The target is a 14-3-3 domain-containing protein from Nematocera.

Target sequence: MSSVDKEELVQKAKLAEQSERYDDMAQAMKSVTETGVELSNEERNLLSVAYKNVVGARSFIEREAKKIFLAL

Starting minibinder sequence: SKKEAVKELLEERKEAIEEAKEKKDPDLLIELLYEIVKEAPDDITENEFFDVVRPNFPGRLQVFFALILGEAMEEKERERQ

Predicted starting complex, target first:
């Protein structure tokens, strides 16, 4: 894809959720965080759902949060 | 109010939060968030909490808080049950 907007990524995340493809869902929502500065409540909830359903969720979430913090 | 209580908790830790940012110490900031959630009103929702957080932090840091806030609130609820 040469370009993707935020609403398209959010729709992709919702489709991945319906298919229980949480790795794909997490990747889509990670991309959303990289295109926008501020998360809506819907986007925040989708991000949370995606990351909680990835294998090893708690430690994965903390590692991902640390990566975000250190990349500031 | 519930939001005012969270604002007060953030203000009490304002210097520690700035120190964690300055030192690039995510473990300190994670610990501070867990403490704030534990002391927050038990009936505050995640959306209400984040409404207080959102104006106080830049966009990428909001993602950090979004991830950790969810985990901290689930842990608090699990401990209450």
């Amino acid at each position: 894809m040469s370009s993707v907007d935020k609403e398209e990524l959010v729709q992709k995340a919702k489709l991945a959720e319906q298919s229980e493809r949480y790795d794909d869902m997490a990747q889509a929502m990670k991309s959303v965080t990289e295109t926008g500065v501020e998360l809506s409540n819907e986007e925040r909830n989708l991000l949370s759902v995606a990351y909680k359903n990835v294998v090893g969720a708690r430690s994965f979430i903390e590692r991902e949060a640390k990566k975000i913090f250190l990349a500031l | 109010s519930k939001k005012e209580a969270v604002k007060e908790l953030l203000e009490e830790r304002k210097e520690a939060i700035e120190e964690a940012k300055e030192k690039k110490d995510p473990d300190l900031l994670i610990e501070l968030l867990y403490e704030i959630v534990k002391e927050a009103p038990d009936d505050i929702t995640e959306n209400e909490f984040f409404d207080v957080v959102r104006p106080n932090f830049p966009g990428r840091l909001q993602v950090f808080f979004a991830l950790i806030l969810g985990e901290a609130m689930e842990e608090k609820e699990r401990e209450r049950q």

All structures and effects on binding are computed estimates, untested by experiment.

In trial 1, p.Phe64Ile is predicted to leave the binder better able to bind the target. In binder helix 4, Phe64 lies against target Ala65 and Phe69. Isoleucine keeps both contacts and adds target Ile68, suggesting that its compact, branched shape fits this nonpolar patch better than a flat ring. The variant becomes the parent, the best design so far.

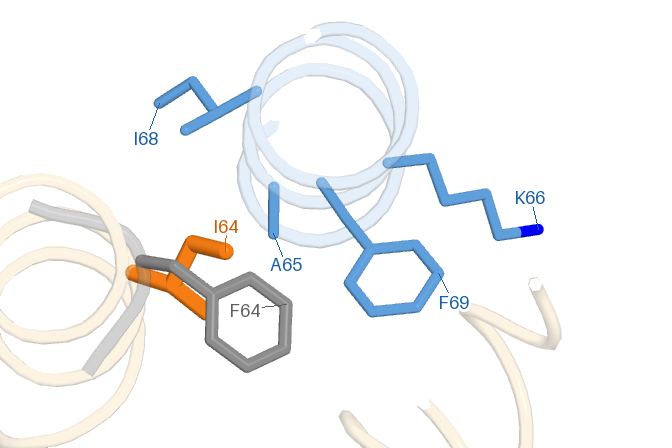
The p.Phe64Ile site, with the old side chain gray, the new one orange and target Ala65, Lys66, Ile68 and Phe69 blue. Each close-up shows one of several predicted models, with close polar atoms joined by dashes; the text follows the consensus of the predictions, so the two can differ.

For p.Tyr34Trp/p.Ala66Val/p.Leu67Met in trial 2, predicted binding strength grows substantially. In binder helix 4, Val66 rests against target Arg44, Leu47 and Ser48, which alanine only grazes. Binder Met67 keeps target Tyr51 but trades Leu47, Glu64 and Ala65 for Ile68, while Trp34 in binder helix 2 retains the contact with target Arg58. Fuller packing may explain the gain, although this trial cannot apportion credit. All three substitutions carry forward.

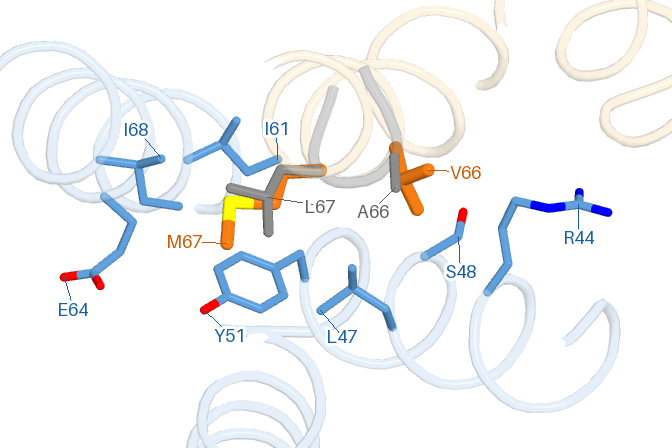
The p.Ala66Val/p.Leu67Met sites with target Arg44, Leu47, Ser48, Tyr51 and Ile68.

In trial 3, p.Lys23Ser/p.Arg54Ser, modelled with the target, appears to be a stronger binder. Ser23, in a binder loop, newly brushes target Phe69. In binder helix 3, losing Arg54 removes both a salt bridge to target Glu38 and a positive charge near target Arg44, so relief of repulsion may outweigh the lost pairing. Both substitutions join the parent.

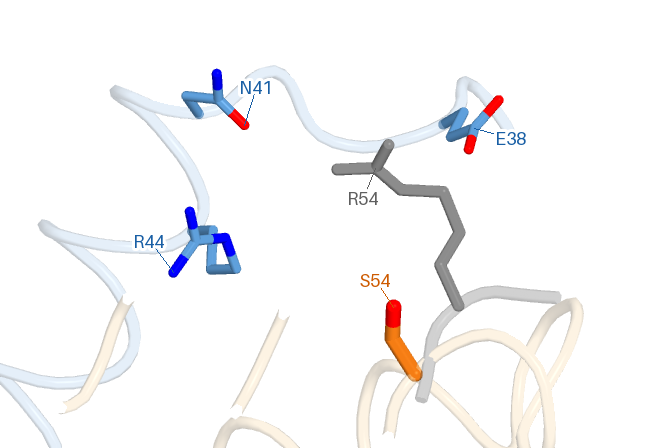
The p.Arg54Ser site with target Glu38, Asn41 and Arg44.

In trial 4, the predicted effect of p.Ser23Ala/p.Leu61Phe/p.Glu74Gln is to reduce binding sharply. Binder Phe61 in helix 4 keeps target Leu72 and adds Phe69, which binder residue 23 no longer reaches. Binder Gln74 hydrogen-bonds to the backbone of target Lys52 instead of packing against that residue. Binder Val63 also loses target Ile68, perhaps because the new ring disturbs nearby packing. The parent stands.

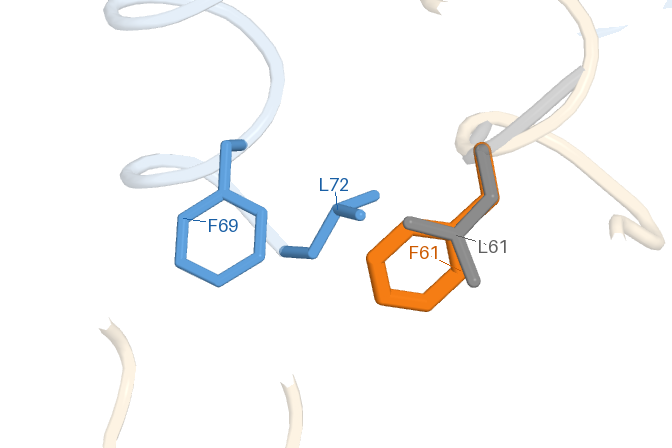
The p.Leu61Phe site with target Phe69 and Leu72.

In trial 5, p.Asp27Asn is expected to leave the binder about as able to bind as before. The salt bridge from binder helix 2 to target Lys66 becomes a hydrogen bond, suggesting that a neutral polar partner suffices. The parent keeps aspartate.

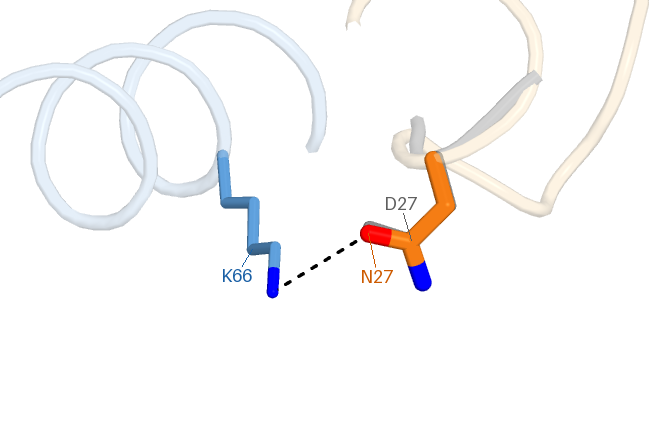
The p.Asp27Asn site with target Lys66.

For p.Ile64Tyr in trial 6, computed binding strength shrinks greatly. Isoleucine sits against target Ala65, Ile68 and Phe69, whereas the tyrosine variant cannot be placed reliably. A bulky ring with a hydroxyl probably suits this nonpolar patch poorly, and the substitution is dropped.

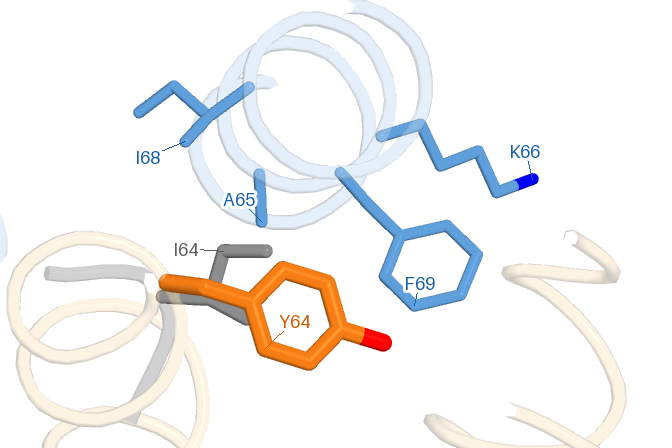
The p.Ile64Tyr site with target Ala65, Lys66, Ile68 and Phe69.

In trial 7, the modelled p.Phe50Tyr/p.Ile68Thr variant appears to be a much weaker binder. Binder residue 50 in helix 3 still lies against target Arg44, and binder residue 68 in helix 4 still grazes target Ile61, so these contacts do not explain the loss. Elsewhere, binder Asp27 loses its salt bridge and nears target Glu62, a like charge, hinting at a less favorable seating of helix 2. Neither substitution is kept.

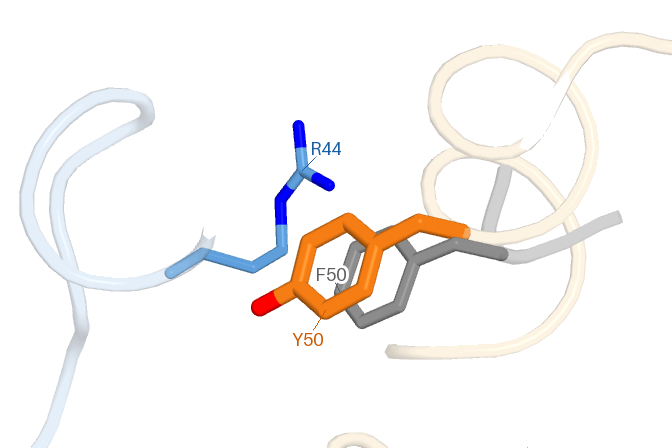
The p.Phe50Tyr site with target Arg44.

In trial 8, p.Gln62Lys/p.Ile64Val/p.Glu71His greatly reduces predicted binding relative to the parent. Along binder helix 4, Lys62 gains a salt bridge to target Glu38, but the shorter Val64 loses target Phe69 and His71 loses target Lys52. Helix 2 contacts change as in trial 7. The lost packing may outweigh the new charge pair, and the parent stands.

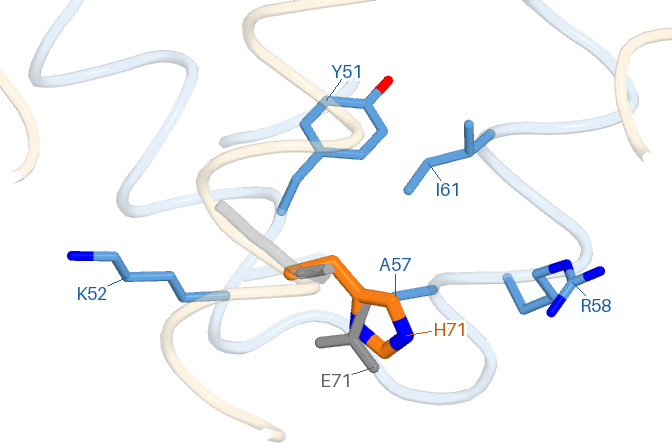
The p.Glu71His site with target Tyr51, Lys52, Ala57, Arg58 and Ile61.

In trial 9, p.Glu71Lys is predicted to leave the binder roughly as able to bind. Either side chain lies along target Lys52, Ala57 and Ile61, so its hydrocarbon stem may matter more than its charge. Binder Glu74 loses contact with target Lys52 at no evident cost. The parent keeps glutamate.

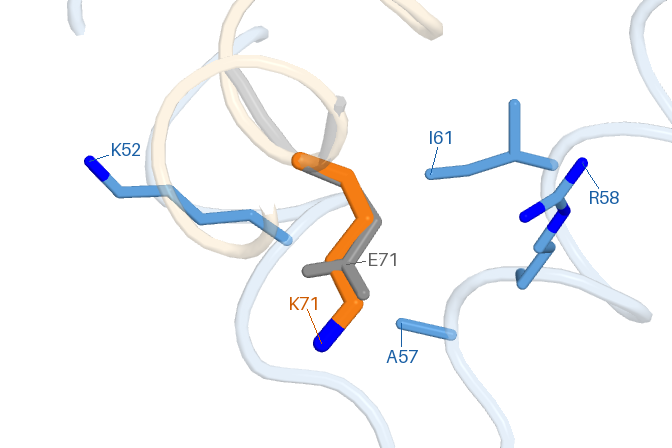
The p.Glu71Lys site with target Lys52, Ala57, Arg58 and Ile61.

For p.Glu31Gln/p.Val63Ala in trial 10, predicted binding strength falls steeply. Gln31 in binder helix 2 gains only a glancing contact with target Arg58. In binder helix 4, Ala63 keeps target Thr33 but no longer reaches target Ile68. That lost nonpolar contact is a plausible cause, though it is not tested alone. Both substitutions are dropped.

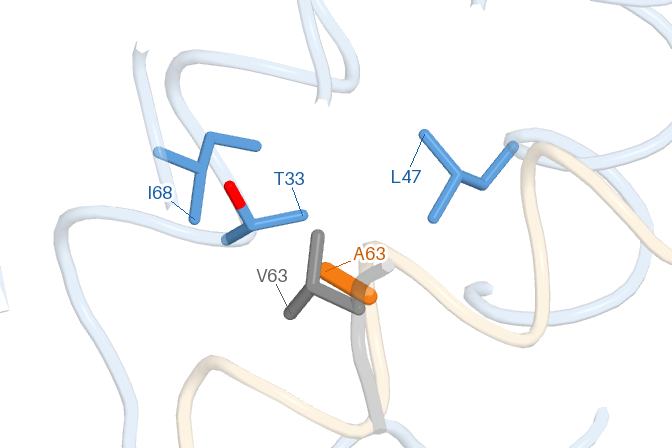
The p.Val63Ala site with target Thr33, Leu47 and Ile68.

In trial 11, p.Glu46Arg/p.Ile64Leu appears, when modelled, to bind far more weakly. In the parent, Glu46 of helix 3 hydrogen-bonds to target Ser48 and pairs with target Lys52, which arginine could repel. Leucine branches differently from isoleucine and may fit less well against target Ala65, Ile68 and Phe69. No reliable complex emerges to support either explanation, and the parent stands.

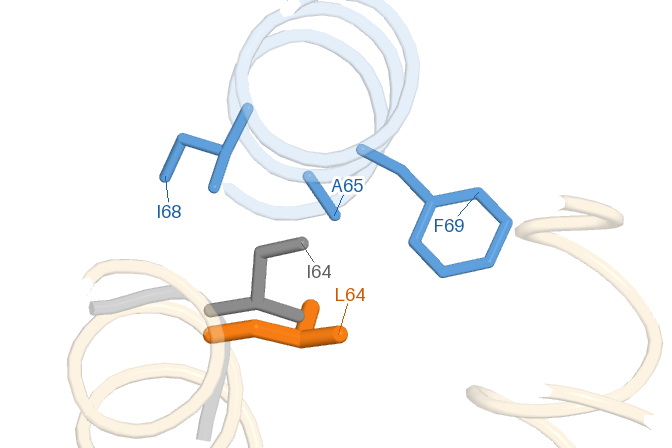
The p.Ile64Leu site with target Ala65, Ile68 and Phe69.

In trial 12, the computed effect of p.Ile64Met/p.Glu74Arg is a large reduction in binding. Binder Met64 misses target Ile68, as the original phenylalanine does. Binder Arg74 stays against target Lys52 and adds a hydrogen bond to its backbone, but brings a like charge. Either change could contribute, and neither is kept.

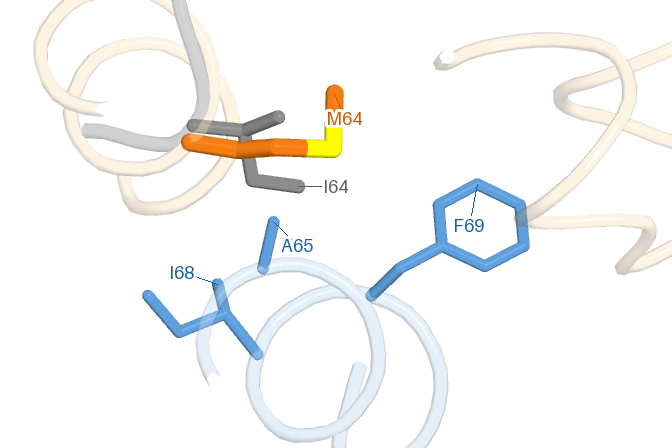
The p.Ile64Met site with target Ala65, Ile68 and Phe69.

In trial 13, p.Gln62Thr/p.Glu75Ala is expected to leave the binder much less able to bind. Binder residue 62 has no stable target contact before or after, while Ala75, further along helix 4, gives up a salt bridge to target Arg58. The missing bridge is the likelier cause, although threonine is also less favorable in helices. The parent stands.

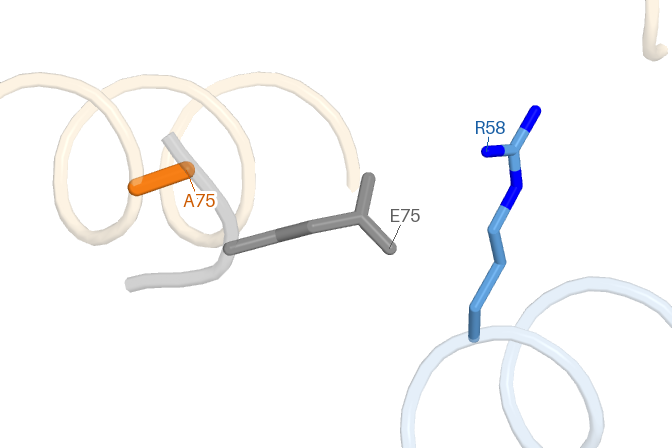
The p.Glu75Ala site with target Arg58.

For p.Val66Ala in trial 14, predicted binding strength shrinks. Alanine only skims target Arg44, Leu47 and Ser48, and new hydrogen bonds elsewhere, to target Asn45 and Ser48, apparently fail to compensate. This reversal isolates one substitution from trial 2 and supports a contribution from valine's extra bulk. Valine stays.

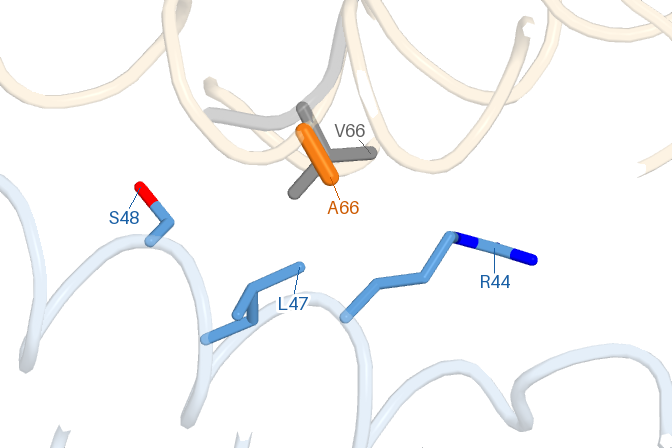
The p.Val66Ala site with target Arg44, Leu47 and Ser48.

In trial 15, the modelled p.Leu29Ala/p.Ile64Lys/p.Ile68Leu variant seems a far weaker binder. In the parent, Leu29 of helix 2 and Ile64 both touch target Phe69, while binder Ile68 grazes target Ile61. Shortening one nonpolar side chain and charging another could disrupt packing around target Phe69, but the variant's placement is too uncertain to tell. It is discarded.

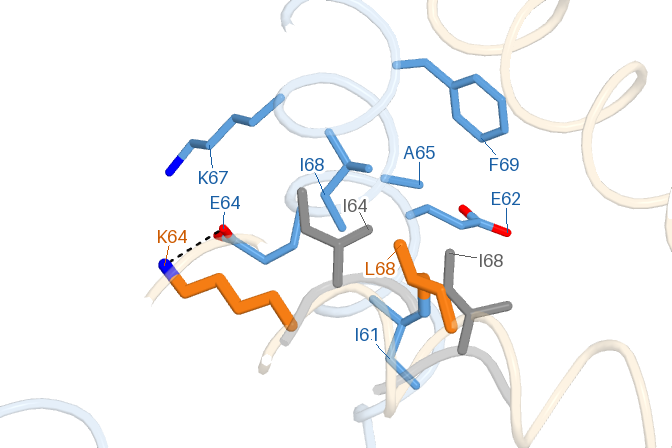
The p.Ile64Lys/p.Ile68Leu sites with target Ile61, Glu62, Ala65, Ile68 and Phe69.

In trial 16, p.Ala20Met/p.Pro26Val/p.Glu75Phe sharply reduces predicted binding relative to the parent. Met20 in binder helix 1 meets target Phe69 more fully, and Val26 in binder helix 2 trades target Leu70 for Glu62 and Ala65. The binder shifts, and its Ile30 loses target Ala65 and Lys66. Binder Phe75 also forfeits the salt bridge to target Arg58, a possible cause shared with trial 13. The parent stands.

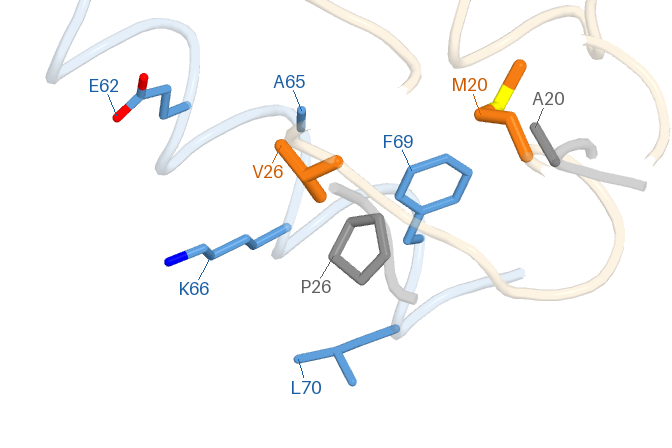
The p.Ala20Met/p.Pro26Val sites with target Glu62, Ala65, Lys66, Phe69 and Leu70.

In trial 17, p.Glu31Asp/p.Leu61Val/p.Met67Phe is predicted to leave the binder far less able to bind. In the parent, Glu31 has no lasting target contact, Leu61 touches target Leu72, and Met67 fits against target Tyr51, Glu64 and Ile68. A rigid ring may not fit where flexible methionine does, and aspartate and valine may weaken their helices. Without a dependable complex the cause remains open, and the variant is dropped.

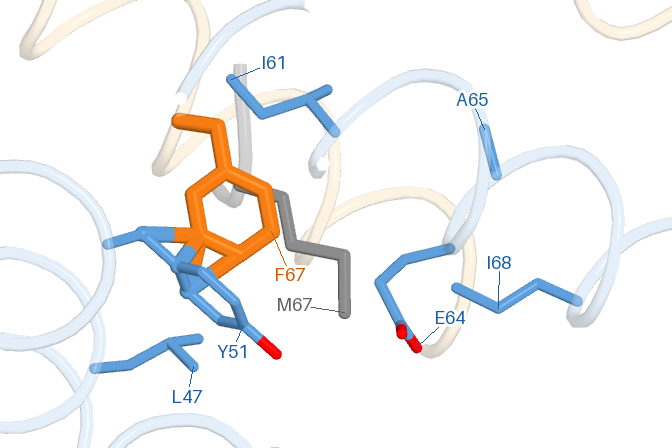
The p.Met67Phe site with target Leu47, Tyr51, Glu64 and Ile68.

The best design overall is the parent from trial 3, carrying p.Lys23Ser/p.Tyr34Trp/p.Arg54Ser/p.Phe64Ile/p.Ala66Val/p.Leu67Met. Its interface is modelled with confidence, and its predicted binding is far better than that of the starting design.

Final sequence: SKKEAVKELLEERKEAIEEAKESKDPDLLIELLWEIVKEAPDDITENEFFDVVSPNFPGRLQVIFVMILGEAMEEKERERQ

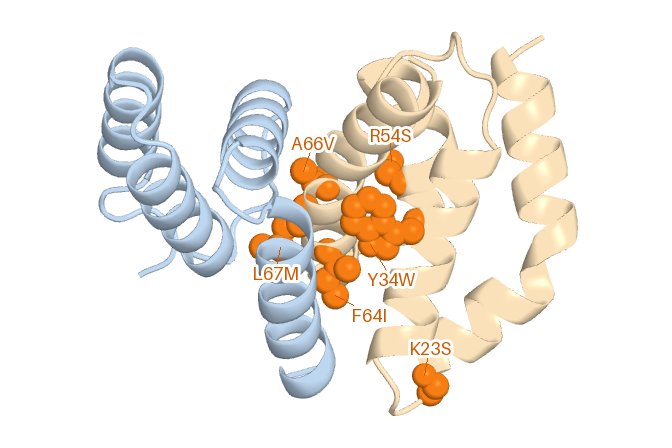
The whole final complex, with the target pale blue, the binder pale orange and side chains that differ from the start as orange spheres.

The predictions favor a binder whose helix 4 presents closely fitted, nonaromatic, nonpolar side chains. The clearest evidence supports binder Ile64 against target Ala65, Ile68 and Phe69, and binder Val66 against target Arg44, Leu47 and Ser48. Combined substitutions less directly support binder Leu61, Val63 and Met67. From helix 2, binder Pro26, Leu29 and Ile30 extend the packing along the target helix bearing Phe69, and binder Trp34 lies against target Arg58.

Around this core, the predictions tentatively favor acidic binder residues at 75 and 46, facing target Arg58 and Lys52 respectively, and a small neutral residue at 54. Binder position 27 accepts aspartate or asparagine, and position 71 glutamate or lysine. The models argue against aromatic rings at binder position 64 and against shrinking position 66. With less certainty, they also discourage other replacements for binder Ile64, trimming binder Val63, and placing positive charge beside target Arg44.